The target is an Actinomycetes protein annotated as containing an RNA polymerase sigma-70 region 4 domain; the sequence used may be only part of it. The binder, a nanobody, meets it where β-strands lie beside a helix bearing both acidic and hydrophobic side chains. All structures and binding effects described here are computed, and none is measured.

Target sequence: MKEYTVTATRVHGLWELDVPGVGVTQSTTAGGAEEMVRDYLDCLGVAEADTAPIAIVWHIAPEIDARIIEAREDAAKAAELQAQASRINRETVVLLKERGMTGRDIAAVLGISEQRVSQLSKAA

Starting nanobody: EVQLVESGGGLVQAGGSLRLSCAASGSTFSIRNMGWYRQAPGKQRVVVASISSGGYTHYSNSVKGRFTISRDNAKNTVYLQMNSLKPEDTAVYYCWLLSSSRTKYWGQGTQVTVSS

Folding the sequences together gives this model.
Amino acid sequence: MKEYTVTATRVHGLWELDVPGVGVTQSTTAGGAEEMVRDYLDCLGVAEADTAPIAIVWHIAPEIDARIIEAREDAAKAAELQAQASRINRETVVLLKERGMTGRDIAAVLGISEQRVSQLSKAA
Amino acid sequence: EVQLVESGGGLVQAGGSLRLSCAASGSTFSIRNMGWYRQAPGKQRVVVASISSGGYTHYSNSVKGRFTISRDNAKNTVYLQMNSLKPEDTAVYYCWLLSSSRTKYWGQGTQVTVSS
Repeated sequence: MKEYTVTATRVHGLWELDVPGVGVTQSTTAGGAEEMVRDYLDCLGVAEADTAPIAIVWHIAPEIDARIIEAREDAAKAAELQAQASRINRETVVLLKERGMTGRDIAAVLGISEQRVSQLSKAA
Repeated sequence: EVQLVESGGGLVQAGGSLRLSCAASGSTFSIRNMGWYRQAPGKQRVVVASISSGGYTHYSNSVKGRFTISRDNAKNTVYLQMNSLKPEDTAVYYCWLLSSSRTKYWGQGTQVTVSS
């Protein structure tokens, strides 16, 4: 399945959407850009117009673009660390249950809710 | 709201030429993406050519080198120059327009018949 990485630039009050290898279209709003690309591909007879992965890369100004990228990267790192903490907690629940500890005591030791301990036990 | 009117179709001998026109009216905004589809009897509509406001063109493989799409923005009109016509080009040709607000418009179609 072909993936489209579309470059979006603000030009004269419209969003100019450059679809590499295909052509250029325009959208009146940023929020409508993805659907505009799909409508454009449909007009061109591209069979996967409604299902193809579309990624919009926004070009506003270098300093603004850099801030957006930084926030996105930080959010991704935070999600990775959250997943790691959950994995460690799940493993620890197993170890504490093997030592005969109750779910109430496990929750207190790990600093999480009893409901969360139960959820982590079910994934084991 | 936009209305599209095609013209220039007709009967032509194989190897001949025709020029289709599509005039757009009823819009207060500049026309953005326009193009042509064609539909032969009993077949689905297929892409022929497209042109963007900036002049980017696209052609189906079956017409590359034979057909040329162009536009006159002052007249809100798109043209399809069809050279070296073949019987396989026989179809109803429909103009389309995709506005910047994602509305797609179609014309009523113009018949092109290419005799052998």

Both chains are numbered sequentially, without an antibody numbering scheme. Initially, the binder's CDR1 and CDR2 face target strand residues V24 and T25, while CDR3 and the framework cover the helix from E35 to L44.

## Variant 1: S52P/S100D/R102V

S52P/S100D/R102V gives a far lower predicted affinity than the starting design. In the original CDR3, S100 shares a backbone hydrogen bond with target T28, and R102 forms salt bridges with target E35 and D39. Removing a positive charge and adding a negative one probably suits this acidic surface poorly, but the variant has no reliable pose, and the proline in CDR2 may also contribute.

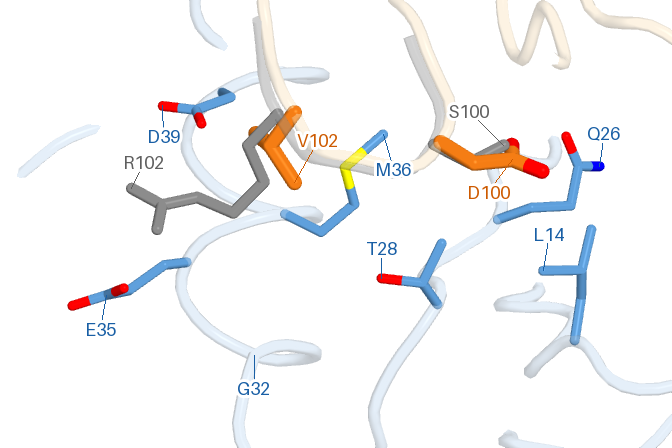
R102V and S100D laid onto the earlier pose near target T28, E35 and D39, with old side chains gray, new ones orange and target residues blue. In every panel, a dashed line is a polar contact in that particular model; the text follows the consensus of the predictions, so the two can differ.

## Variant 2: S50A/G54R/S100T

With S50A/G54R/S100T, predicted affinity is much higher. In CDR2, G54 has no lasting contact, whereas arginine forms a salt bridge with target E16 and packs against V24. T100 keeps the backbone bond to target T28 and adds contacts with L14, Q26 and S27, while position 50 only grazes L44 before and after. Charge pairing and added packing are both plausible causes. All three mutations are carried forward.

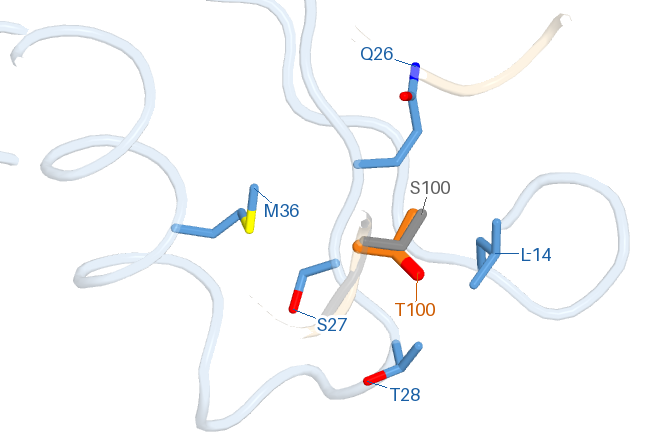
S100T beside target L14, Q26, S27 and T28.

## Variant 3: Y56R

Y56R lowers predicted affinity sharply relative to the best design so far. The CDR2 tyrosine lies against target G23 and V24; arginine retains V24 and forms a salt bridge with D18. However, binder Y37 and H58 lose hydrogen bonds to the target backbone, suggesting that the new charge pair cannot replace the ring's fit.

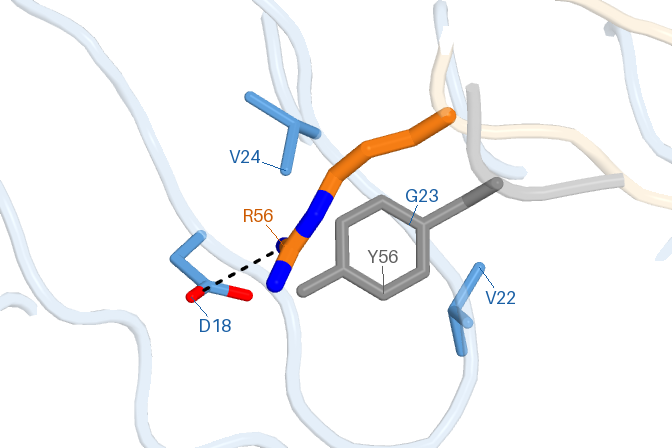
Y56R with target D18, G23 and V24.

## Variant 4: S53E

Predicted affinity is also much lower with S53E. This CDR2 serine hydrogen-bonds to target Q26, which glutamate hardly reaches, and several contacts elsewhere are lost. A longer, negative side chain is probably ill suited to a position near target E16.

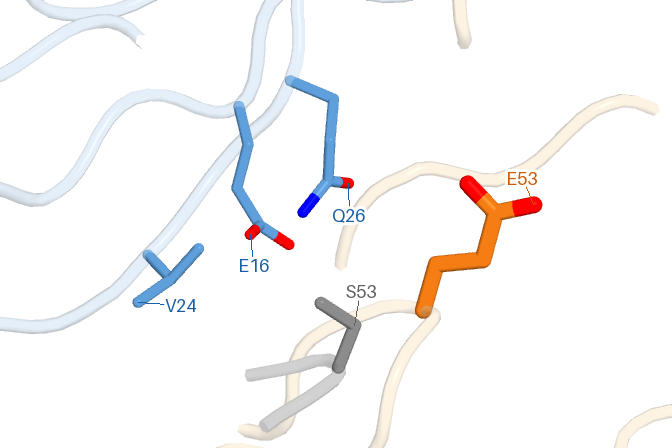
S53E near target E16, V24 and Q26.

## Variant 5: R32N

R32N, in CDR1, raises predicted affinity. Arginine only brushes target Q26, whereas asparagine packs against it and hydrogen-bonds to its backbone and to T25. The short amide appears well matched to these polar strand groups. Other contacts rearrange, with binder R54 now reaching target V11, and this variant becomes the best design so far.

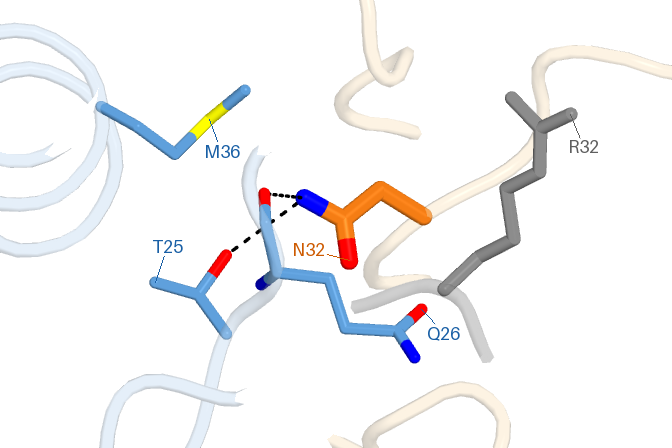
R32N beside target T25 and Q26.

## Variant 6: N32S/S53T/T100S

The combination N32S/S53T/T100S has lower predicted affinity. T53 preserves the hydrogen bond to target Q26, and S100 restores a backbone bond to T28 that T100 no longer makes in the best design so far. S32, however, loses all of asparagine's steady contacts, a likely cost that is not tested alone.

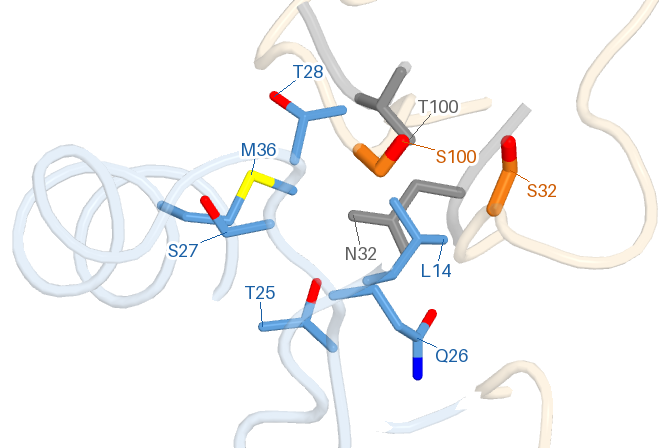
T100S and N32S around target T25, Q26, S27 and T28.

## Variant 7: N33T

N33T produces a large fall in predicted affinity. In CDR1, N33 hydrogen-bonds to target T25 and the V24 backbone, and packs against T25 and Y40. Threonine makes neither bond and scarcely meets those side chains, presumably because its short, branched shape cannot reproduce the amide's reach.

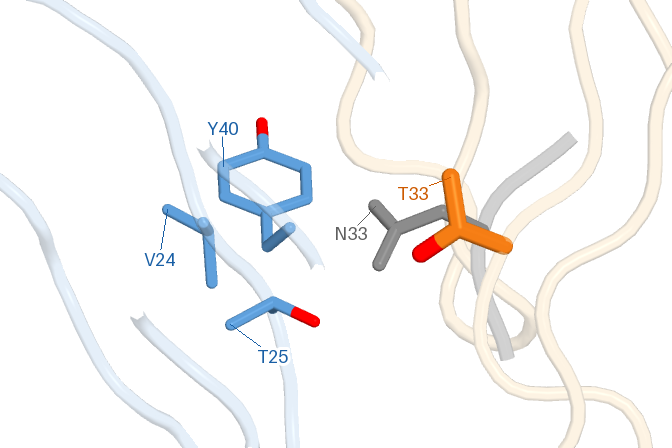
N33T with target V24, T25 and Y40.

## Variant 8: R54G/L98Y/K104L

For R54G/L98Y/K104L, predicted affinity is far lower. The mutations remove the salt bridges from binder R54 to target E16 and from binder K104 to target D42. They also enlarge CDR3 residue L98, which nestles among target M36, D39, Y40 and C43. Tyrosine may crowd that space, but no dependable pose emerges and the effects cannot be separated.

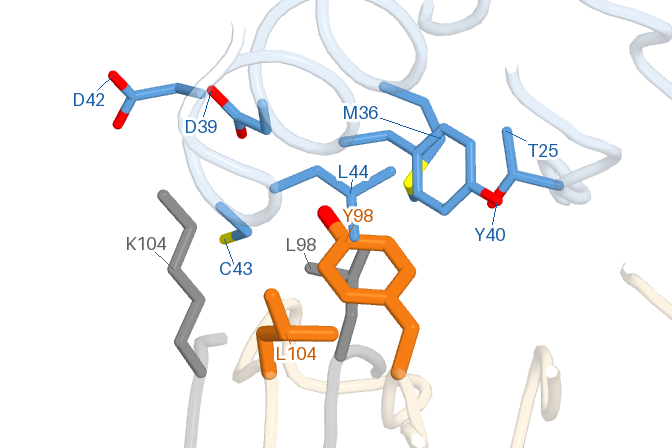
L98Y and K104L with target M36, D39, Y40, D42 and C43.

## Variant 9: S99D

S99D lowers predicted affinity. Either residue at this CDR3 position makes only marginal contact with target M36, so direct contacts do not explain the change. The pose shifts and binder N32 loses its hold on target T25 and Q26, possibly an indirect response to the added negative charge.

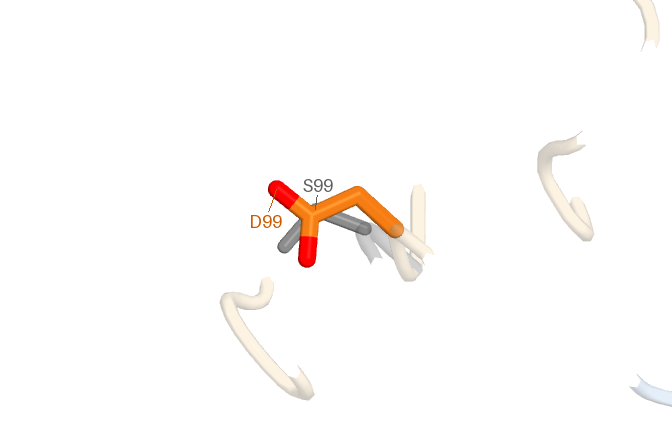
S99D, with no target residue close enough to be drawn.

## Variant 10: S52N

Predicted affinity is lower with S52N in CDR2. Serine and asparagine both pack against target V24, and the contacts offer no explanation for the difference.

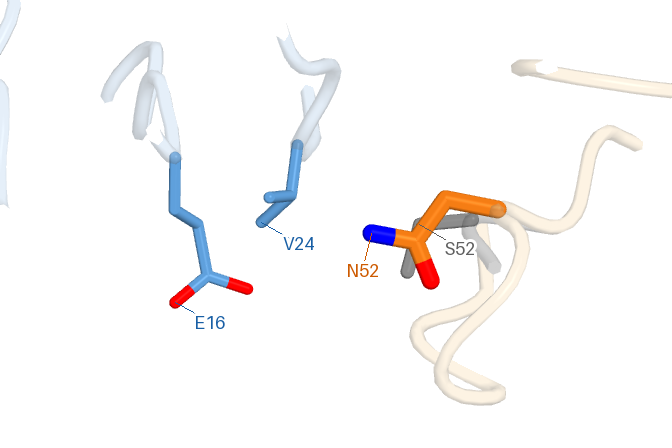
S52N near target E16 and V24.

## Variant 11: K104L

On its own, K104L reduces predicted affinity. Leucine keeps the contact with target C43 but loses lysine's salt bridge to D42 and packing against D39, which argues for a positive charge here. The drop is smaller than in variant 8, implying that the other mutations there add to the loss.

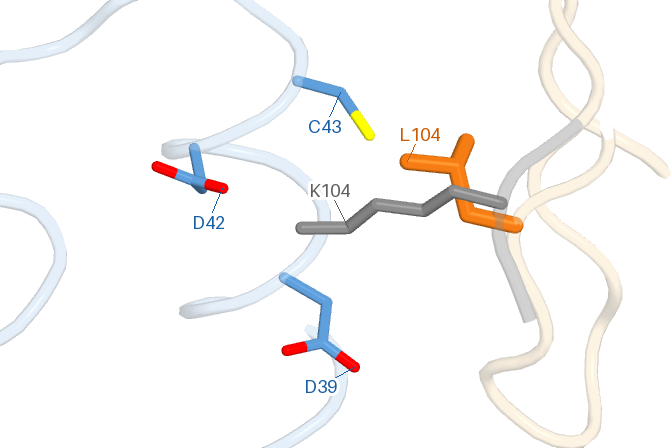
K104L beside target D39, D42 and C43.

## Variant 12: N32L

N32L leaves predicted affinity much lower. Leucine packs against target Q26 and M36, but its side chain cannot form hydrogen bonds, and those to T25 and the Q26 backbone disappear. At a similar size, polarity evidently matters more here than extra hydrophobic contact.

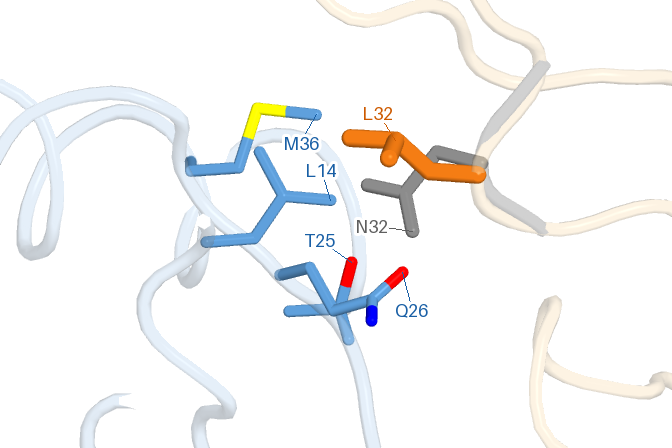
N32L among target T25, Q26 and M36.

## Variant 13: N33G/H58Y/T100S

A large decrease in predicted affinity follows N33G/H58Y/T100S. The binder adopts a different pose, in which G33 lacks asparagine's hydrogen bonds and S100 has no stable contact. In CDR2, H58 bonds to the target V22 backbone and packs against L44; tyrosine instead meets T25, M36, D39 and Y40, hydrogen-bonding to D39. These contacts belong to the new arrangement and apparently do not compensate for losing the old one.

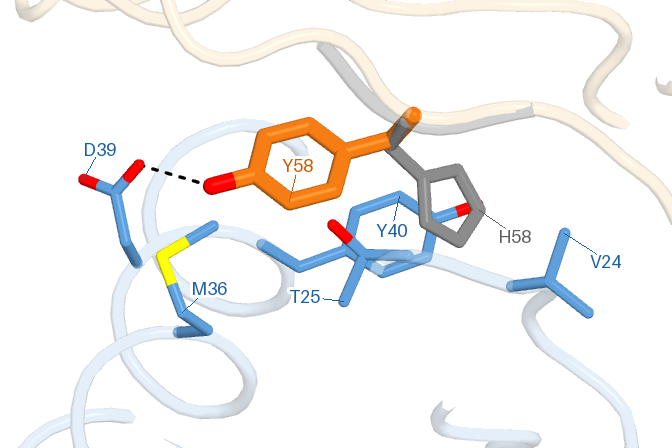
H58Y near target T25, M36, D39 and Y40, with the old binder laid onto the new pose.

## Variant 14: N33D/S53V/W96F

N33D/S53V/W96F likewise has far lower predicted affinity. D33 still bonds to target T25 but not to the V24 backbone, perhaps because aspartate lacks the amide's donor group. V53 touches target Q26 without serine's hydrogen bond, and in CDR3 the smaller F96 keeps target C43 but loses L44. Any of these losses could contribute.

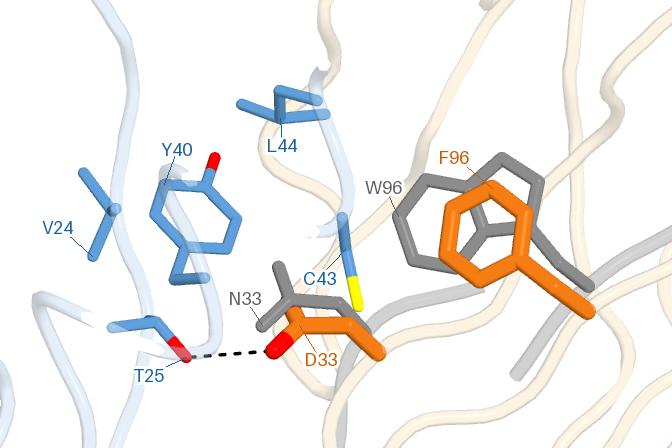
N33D and W96F with target V24, T25, Y40, C43 and L44.

## Variant 15: T100L

T100L gives higher predicted affinity. In the best design so far, threonine sits only loosely against target T28 and M36, whereas leucine packs against Q26 and T28. The larger nonpolar side chain probably fills space left open at this strand-to-loop junction. The mutation is retained.

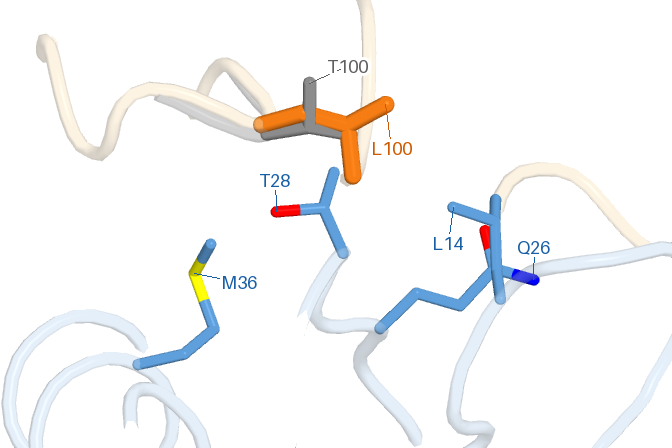
T100L beside target Q26, T28 and M36.

## Variant 16: N33P

With N33P, predicted affinity falls steeply. Proline still packs against target T25 and Y40, but both hydrogen bonds vanish, and neighboring binder N32 loses its contacts with T25 and Q26. Gains elsewhere seem insufficient to offset this disruption of CDR1.

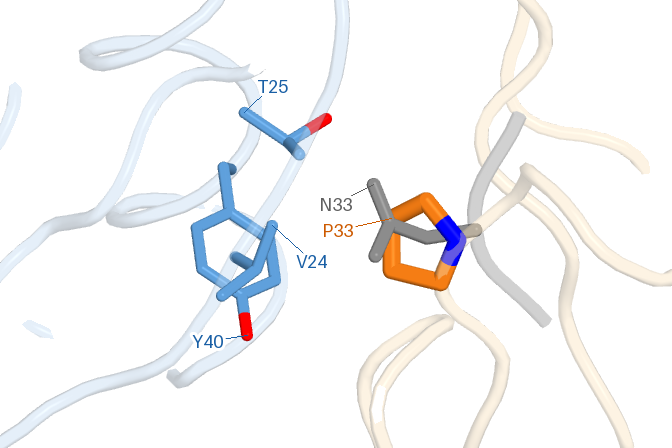
N33P with target V24, T25 and Y40.

## The resulting design

The best design overall is variant 15, which differs from the start by R32N/S50A/G54R/S100L. Its predicted affinity is far higher than the starting design's, and its interface is modelled with confidence.

Final nanobody: EVQLVESGGGLVQAGGSLRLSCAASGSTFSINNMGWYRQAPGKQRVVVAAISSRGYTHYSNSVKGRFTISRDNAKNTVYLQMNSLKPEDTAVYYCWLLSLSRTKYWGQGTQVTVSS

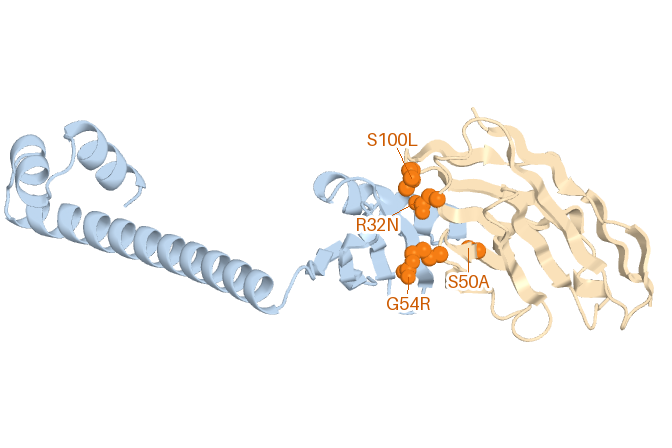
The whole final complex, with the target pale blue, the binder pale orange and side chains that differ from the start shown as orange spheres.

Along the target's V24–Q26 strand, the predictions favor short polar side chains: asparagine at binder positions 32 and 33, and serine at 53. Every variant replacing N33 has much lower predicted affinity, even when some packing survives. Around this polar center, they favor tyrosine at 56 and serine at 52 against target V24, and leucine at 100 against Q26 and T28.

On the helix, binder W96 and L98, with framework Y37 and V47, cover the patch formed by target M36, Y40, C43 and L44, although their individual contributions remain untested. Positive side chains meet the surrounding acids: binder R54 pairs with target E16, R102 with E35 and D39, and K104 with D39 and D42. Only the lysine is examined in isolation.

The predictions disfavor acidic residues at binder positions 53 and 99, nonpolar replacements for the CDR1 asparagines or K104, and trading the ring of Y56 for another salt bridge.